# Building a Minibinder Against an Arginine-Rich Face of a HEPN Domain

## The starting complex

The target was the Swt1-like HEPN domain-containing protein from Streptomyces, a member of a family that includes many RNA-cutting enzymes. The structures and the binding effects described here were all computed from structural models; none were measured.

Target sequence: MDRRLRQVIAGAFTLPEVTGLCDPAGERIASFGDMTVGDYQRVLENPGLWEQLGWPLDRKVFIARLEEIRRIRNNVMHFNSSDPLPKMDVDKIRHLNKLLREYGE

The binder was a 92-residue helical minibinder.

Starting binder sequence: SDEKALKDIAKAFAKEAGVSVKKVLSQFKKVVEAQKKGEDTPTIKIYDELYDLVKNVDVKKVEKKMKKKYPGNKVIRLLLRFVPLLRYLYED

Predicted complex (target, then binder):
């Protein structure tokens, strides 16, 4: 997921475009690797930038999947999920990986 | 104590992976720092670098050692949860 999402963003957009949305002061982001998944989500929430991907997917549906994954990651980091990670959460990560593999190549 | 636990789990992962303890420790510190600040997530660069360092480690082997030495330690618990998460995020 993370590596594929980075490749999608870096392949479709220039660094000035994404920093203009995510870091307008230019103080935090010097490369796509300095971004978080939250930053990548903010880029894709822009309808014009989403349209440039040319994907047949519904933007709002894809964003909802990213939000689920961000929530899973935050729950792991703050001990708000069971240990080991529930099968439902693993399946959500794998589903997003499938979408990125199918459309992000 | 948490600093000692962090150094020991980094050593355990680095030994199993055949990589530098310094590199693993550096990345683990960044994960712990992100957790303390309540940040959404670490940056993608941290995930990428850490995955490449520890992708082939038998996590259950490290878990046995670290839970025995540091029962109930939150830093140990965090990092033992974080590494499997990385593997799901980076699955082909």
């Amino acid at each position: 997921m993370d590596r594929r999402l980075r490749q999608v963003i870096a392949g479709a957009f220039t660094l000035p475009e994404v920093t203009g949305l995510c870091d307008p002061a230019g103080e935090r982001i010097a490369s796509f690797g300095d971004m978080t998944v939250g930053d990548y989500q903010r880029v894709l929430e822009n309808p014009g930038l989403w349209e440039q991907l040319g994907w047949p997917l519904d933007r709002k549906v894809f964003i909802a999947r990213l939000e689920e994954i961000r929530r899973i990651r935050n729950n792991v980091m703050h001990f708000n999920s069971s240990d080991p990670l529930p099968k439902m959460d693993v399946d959500k990560i794998r589903h997003l990986n499938k979408l990125l593999r199918e459309y992000g190549e | 104590s948490d600093e000692k636990a962090l150094k020991d789990i980094a050593k355990a992962f680095a030994k199993e992976a055949g990589v530098s303890v310094k590199k693993v420790l550096s990345q683990f510190k960044k994960v712990v720092e992100a957790q303390k600040k309540g940040e959404d997530t670490p940056t993608i660069k941290i995930y990428d670098e850490l995955y490449d360092l520890v992708k082939n480690v038998d996590v259950k082997k490290v878990e046995k050692k670290m839970k025995k030495k540091y029962p109930g330690n939150k830093v140990i618990r965090l990092l033992l949860r974080f590494v499997p998460l990385l593997r799901y995020l980076y699955e082909d």

In the starting model, binder helix 5 crossed the target's M77, F79 and V76, with R81 reaching S81 and D83. The loop before helix 3 placed D40 against the target's R70 and N74. Helix 3 set I44 among the target's D2, R6, T36 and Y40, while D48 and D52 faced its arginines R3 and R6. At the binder's C-terminal end, E91 paired with the target's R94.

Each variant below was compared with the incumbent, the best design so far, and took its place only if predicted to bind more strongly. The starting design was the first incumbent.

## Helix 2, the following loop and the C-terminal tail

The first variant carried the replacement Q35N. On helix 2, Q35 lay against the target's M77. The variant is expected to bind about as well as the incumbent, which stayed in place. N35 kept the M77 contact, and its side chain hydrogen-bonded to that residue's backbone. Both side chains are polar amides, which may be why the swap was tolerated.

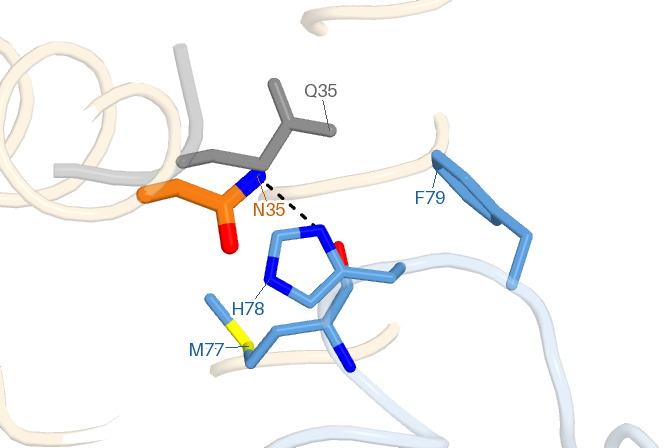
Close-up of Q35N near the target's M77, H78 and F79, with the old side chain in gray, the new one in orange and the target's residues in blue. Here and below, any dashes link polar atoms that lie close in one sampled model; a bond that most other predictions lack is treated as absent in the text.

Next came E39P, in the loop after helix 2, where E39 made only slight contact with the target's N74 and H78. This variant is expected to be a weaker binder. P39 did rest on N74, but elsewhere T41 lost its contact with the target's R73, and R77 and R81 lost theirs with F79. Those losses may have outweighed the local gain.

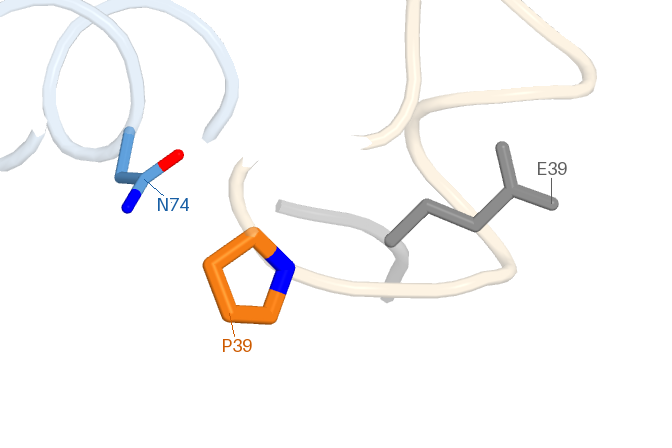
Close-up of E39P beside the target's N74.

E91D shortened an acidic side chain in the C-terminal tail, where E91 formed a salt bridge with the target's R94. The prediction was again a weaker binder. D91 kept the salt bridge, though L89 nearby lost its contacts with the target's D2. The shorter acid may suit this spot less well, but the contacts explain the result only in part.

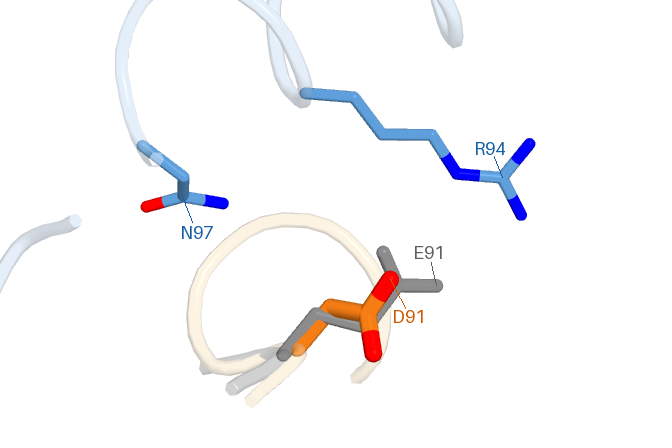
Close-up of E91D with the target's R94 and N97.

## Helix 5 and the start of helix 3

R81W and F82P were made together on helix 5. R81 touched the target's V76, F79 and D83 and hydrogen-bonded to S81; F82 rested on M77. The pair is expected to make a much weaker binder. W81 found V76, S82, D83 and L85 but lost the hydrogen bonds, and P82 had no lasting contact. Proline also tends to disrupt helices, a likely part of the cost, although the two effects cannot be separated.

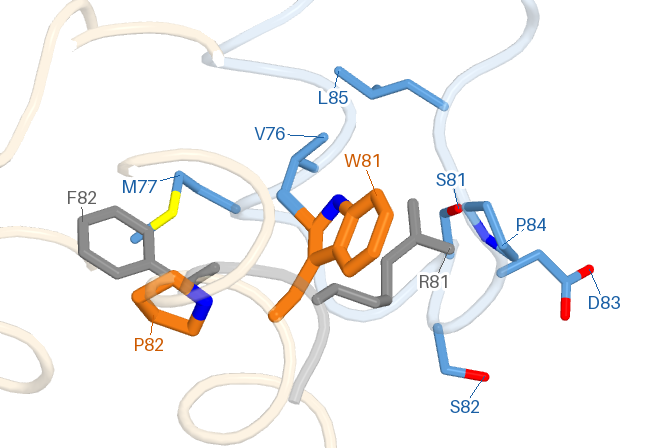
Close-up of R81W and F82P against the target's V76, M77, S81, S82, D83, P84 and L85.

P84E changed a helix 5 residue that had no lasting contact with the target. With this single replacement, the design is expected to be a stronger binder, and it became the incumbent. E84 lay against the target's own P84 and L85, and its side chain hydrogen-bonded to the backbone of L85. A longer, polar side chain probably gave this position a role it had lacked.

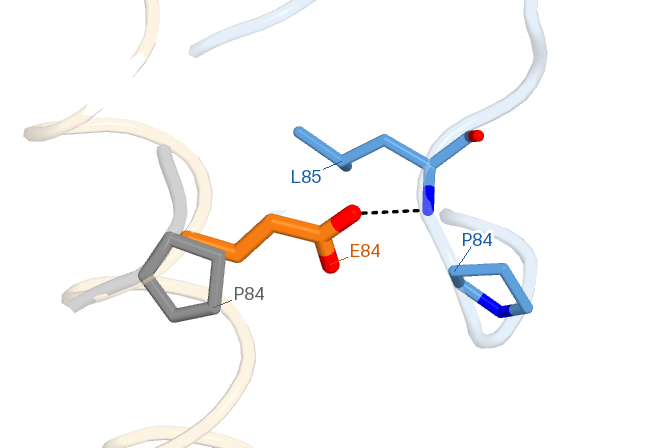
Close-up of P84E with the target's P84 and L85.

The next variant joined I44H, at the start of helix 3, with L78F on helix 5. I44 sat among the target's D2, R6, T36 and Y40, and L78 against M77 and F79. It is expected to be a much weaker binder. H44 lost R6, and its backbone paired with the target's G33 instead of M35; F78 kept both of its contacts. Putting a polar ring where a greasy side chain had been may have hurt, but L78F was not tested apart from it.

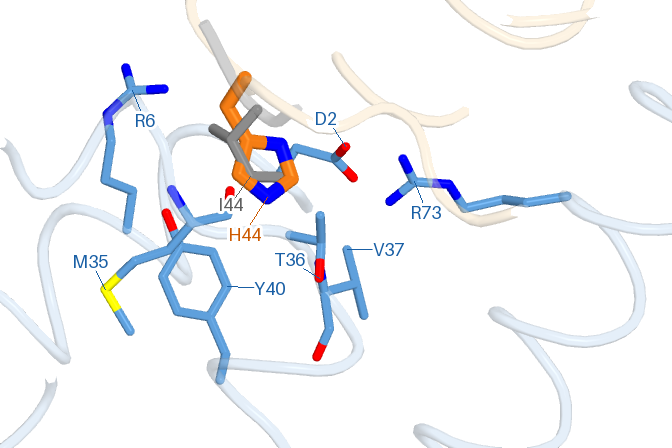
Close-up of I44H among the target's D2, R6, M35, T36, V37, Y40 and R73.

## The tail end, helix 2 and the middle of helix 5

D92L altered the binder's last residue, which by now was only loosely near the target's R4 and R101. Predicted binding was essentially unchanged, and the incumbent stayed. L92 made a backbone hydrogen bond to R101. The lost negative charge probably mattered little because the aspartate had no firm partner.

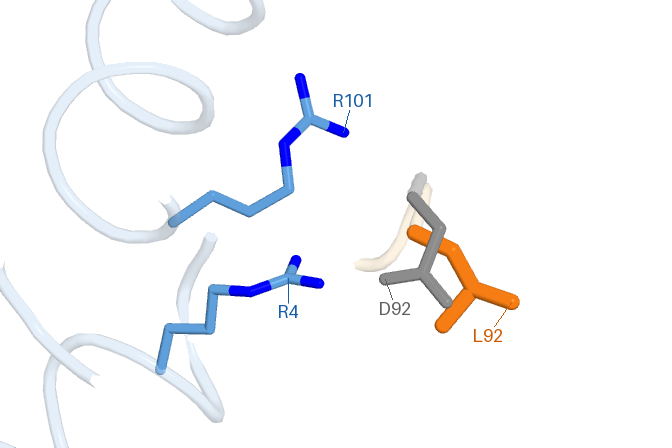
Close-up of D92L with the target's R4 and R101.

Q35I returned to helix 2, where Q35 now touched both M77 and F79 of the target. This variant is expected to be a weaker binder. I35 kept M77 but lost F79, and binder residues V31 and D40 also gave up contacts. Unlike asparagine, isoleucine has no polar group in its side chain, which may be what this position missed.

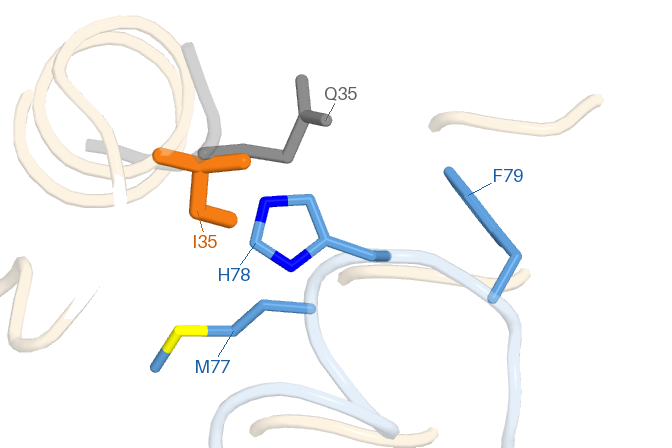
Close-up of Q35I near the target's M77, H78 and F79.

F82W and L85Q came as a pair on helix 5. F82 lay on the target's M77, while L85 touched R73, V76 and L85. Together they are expected to give a weaker binder. W82 still met M77, but Q85 kept only V76, and D40 lost its salt bridge with the target's R70. Swapping a greasy leucine for a polar glutamine may have contributed; the pairing leaves the share of each open.

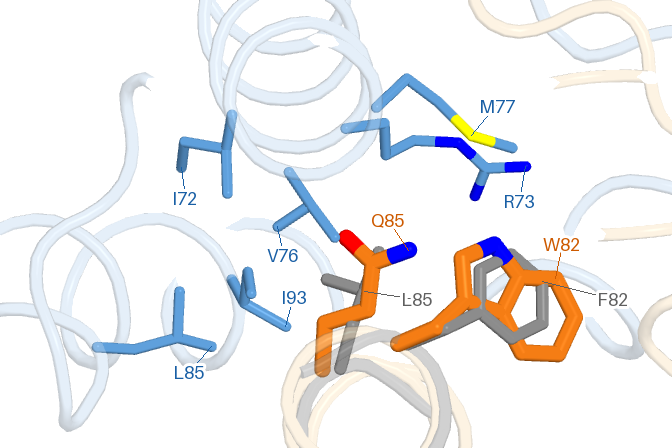
Close-up of F82W and L85Q with the target's I72, R73, V76, M77, L85 and I93.

## The loop before helix 3, and helices 3 and 4

P42Q replaced a loop proline that rested on the target's M77. On its own, this replacement is expected to make the design a weaker binder. Q42 left M77 and came only lightly near T36. Losing a nonpolar contact with methionine is a plausible reason.

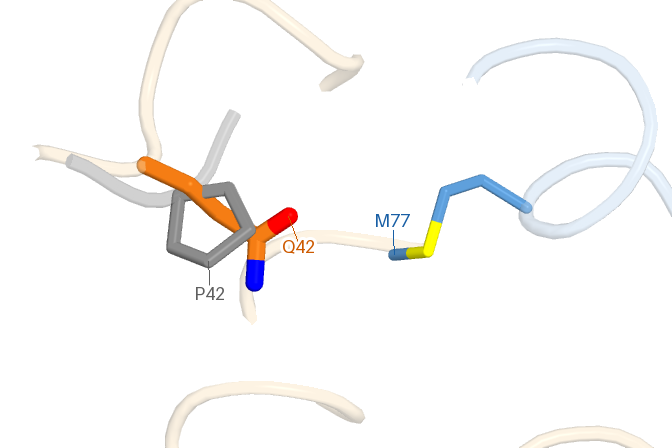
Close-up of P42Q beside the target's M77.

Y47Q on helix 3 was combined with Y90F near the end of helix 5. Y47 lay against the target's R73, and Y90 against D2 and R3. The variant is expected to be a weaker binder. Q47 hydrogen-bonded to R73 and F90 kept its neighbors, while Q35, E39 and D40 each lost a contact. The missing aromatic ring at 47 may matter, but neither replacement can be singled out.

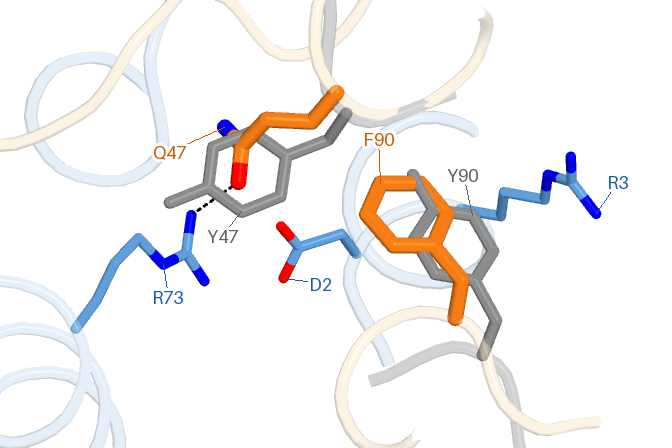
Close-up of Y47Q and Y90F with the target's D2, R3 and R73.

T43F and E63H were then introduced together. In the loop, T43 touched the target's D34; on helix 4, E63 sat near D83, a residue of the same charge. A much weaker binder is expected. F43 had no lasting contact and H63 was only loosely near D83. The bulkier phenylalanine may have fitted poorly where threonine had sat, though the double change leaves this unproven.

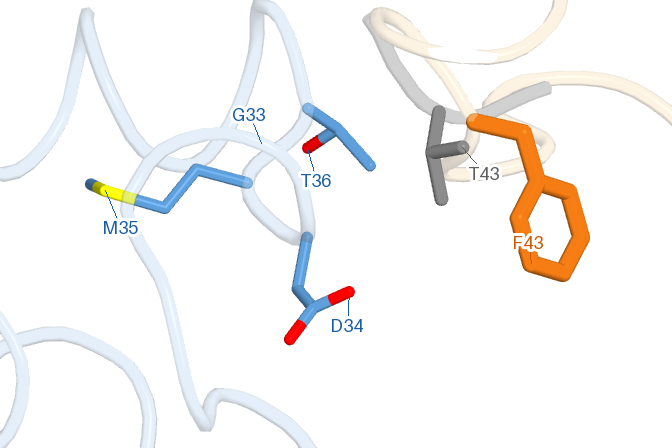
Close-up of T43F near the target's G33, D34, M35 and T36.

P42L and D48E formed the next variant. P42 touched the target's M77, and D48 on helix 3 held salt bridges with R3 and R6. This design is expected to be a stronger binder, so both replacements were carried forward. L42 made only light contact with T36 and M77; E48 rested on R3 and kept the salt bridge with R6. D40 also gained a salt bridge with the target's R73. The extra pairing of opposite charges may have helped, but credit cannot be divided between the two replacements.

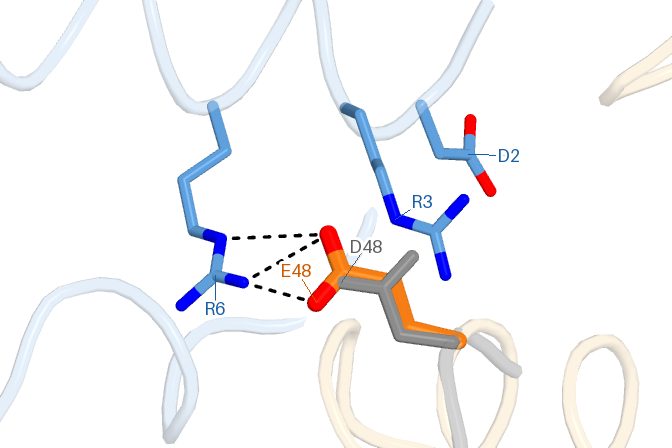
Close-up of D48E with the target's D2, R3 and R6.

E48R and E91I removed two acids at once: E48, paired with the target's R6, and E91, paired with R94. The result is expected to be a much weaker binder. R48 faced R6 with the same charge, and I91 was only loosely near N97. Repulsion at one site and a lost salt bridge at the other are both likely causes.

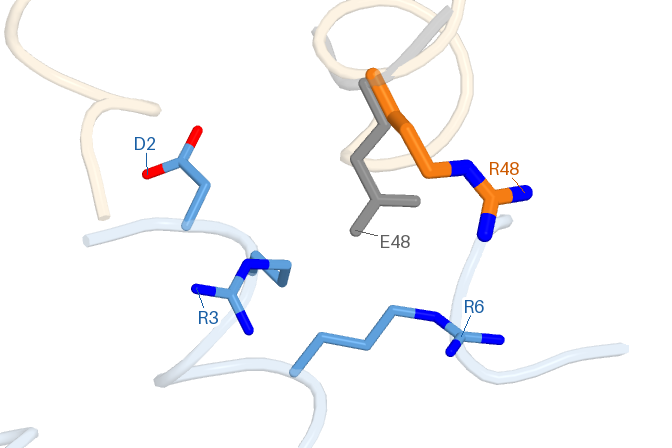
Close-up of E48R with the target's D2, R3 and R6.

E39P reappeared, now with I46T on helix 3 and R87Q on helix 5. None of the three original residues had a lasting contact with the target. The combination is expected to be a stronger binder and became the incumbent. P39 touched the target's R73, N74, M77 and H78 and made a backbone hydrogen bond to R73; T46 and Q87 still touched nothing lastingly. The new contacts at 39 may have helped, yet the same replacement looked unfavorable alone in the starting design. The altered background or its two companions could account for the difference.

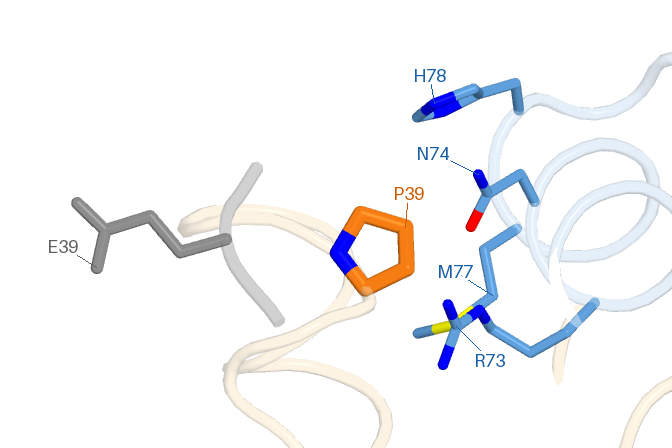
Close-up of E39P with the target's R73, N74, M77 and H78, the old binder laid onto the new pose.

## Helix 5 and its neighbors

K74R and E84D were both on helix 5. K74 lay against the target's F79, while E84 touched P84 and L85 and hydrogen-bonded to the backbone of L85. This variant is expected to be a weaker binder. R74 kept F79, but D84 lost all its lasting contacts. Aspartate is shorter than glutamate and may not have reached, though K74R was present too.

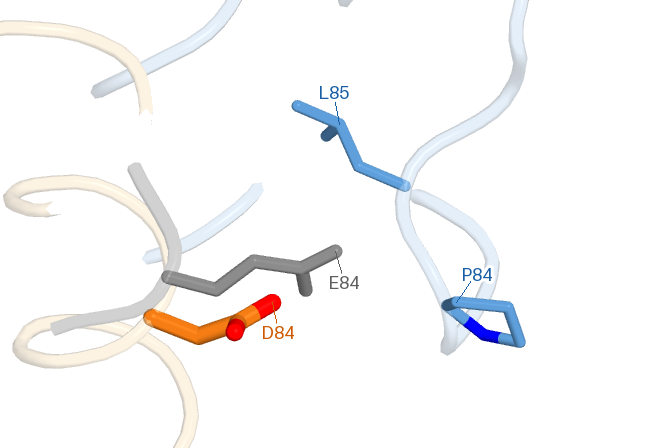
Close-up of E84D with the target's P84 and L85.

Q35M, E48D and L85Q were tried together. Q35 hydrogen-bonded to the backbone of the target's M77 and touched M77 and F79; E48 bridged to R4 and R6; L85 lay against R73 and L85. A much weaker binder is expected. M35 kept only F79, D48 bridged to R3 and R6, and Q85 kept its contacts and added V76. Methionine could not replace glutamine's hydrogen bond, a probable loss, but the three effects remain entangled.

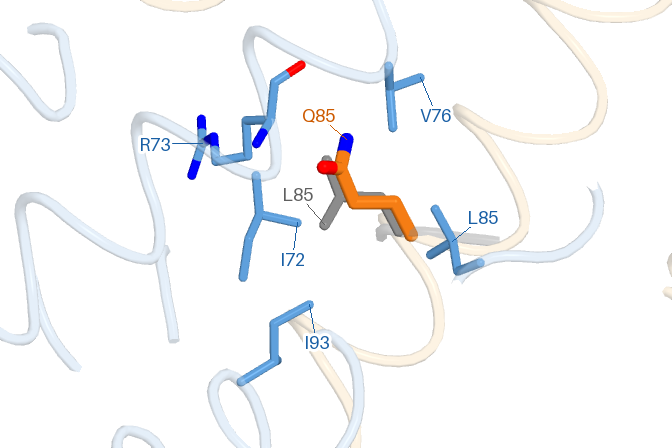
Close-up of L85Q with the target's I72, R73, V76, L85 and I93.

K67Y on helix 4 was paired with Y90I on helix 5. K67 formed a salt bridge with the target's D83, and Y90 touched R4. The variant is expected to be a weaker binder. Y67 still met D83, through a hydrogen bond, while I90 moved from R4 to D2. Losing the positive charge opposite D83 may have cost something, as may losing the ring at 90.

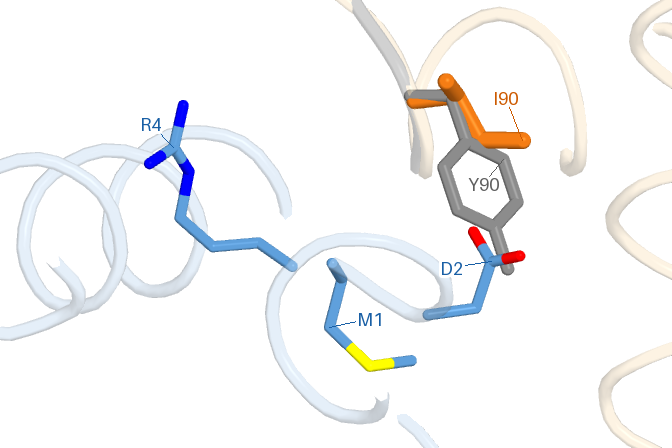
Close-up of Y90I with the target's M1, D2 and R4.

## The final complex

The best design overall was the variant that brought in E39P, I46T and R87Q, on top of P84E, P42L and D48E. It is expected to be a much stronger binder than the starting design.

Final binder sequence: SDEKALKDIAKAFAKEAGVSVKKVLSQFKKVVEAQKKGPDTLTIKTYEELYDLVKNVDVKKVEKKMKKKYPGNKVIRLLLRFVELLQYLYED

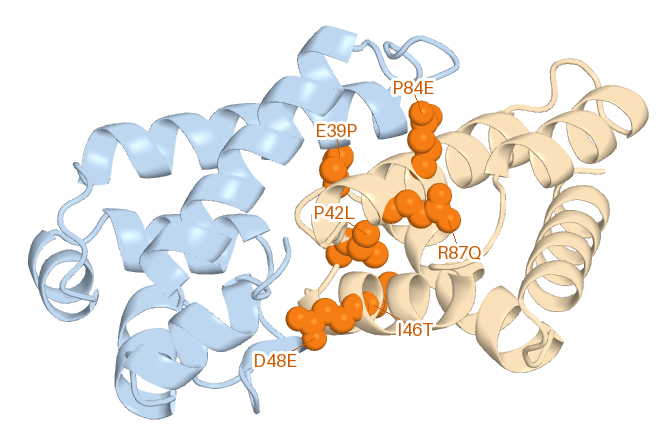
The whole final complex, with the target in pale blue, the binder in pale orange and the side chains that differ from the start as orange spheres.

## What this target wants from a binder

The predictions favor matching charge to charge. The target's arginines R4, R6, R70, R73 and R94 met acids at binder positions 40, 48, 52 and 91. At 48, glutamate was part of a stronger combination, while arginine was part of a much weaker one. At 91, even the shorter aspartate was predicted to be worse. The target's D83 calls for the opposite charge, supplied by K67 and R81.

Around the target's M77 and F79, the models favor a polar amide at 35: asparagine matched glutamine, isoleucine was worse, and methionine appeared only in a much weaker combination. Position 42 seems to prefer a nonpolar side chain, since glutamine alone was unfavorable. Leucine and aromatic side chains at 78, 82 and 85 line this region, and I44 fills a similar role near T36 and Y40. Polar replacements at 44 and 85 appeared only in weaker combinations, so that advice is tentative.

Glutamate at 84, which reaches the target's P84 and L85, has the clearest support, having been favorable alone. Proline at 39 depends on its setting, and position 92 appears tolerant. The predictions advise against placing positive charge near the target's arginines, bulk at 43, or proline within helix 5, though the evidence for each comes from paired replacements.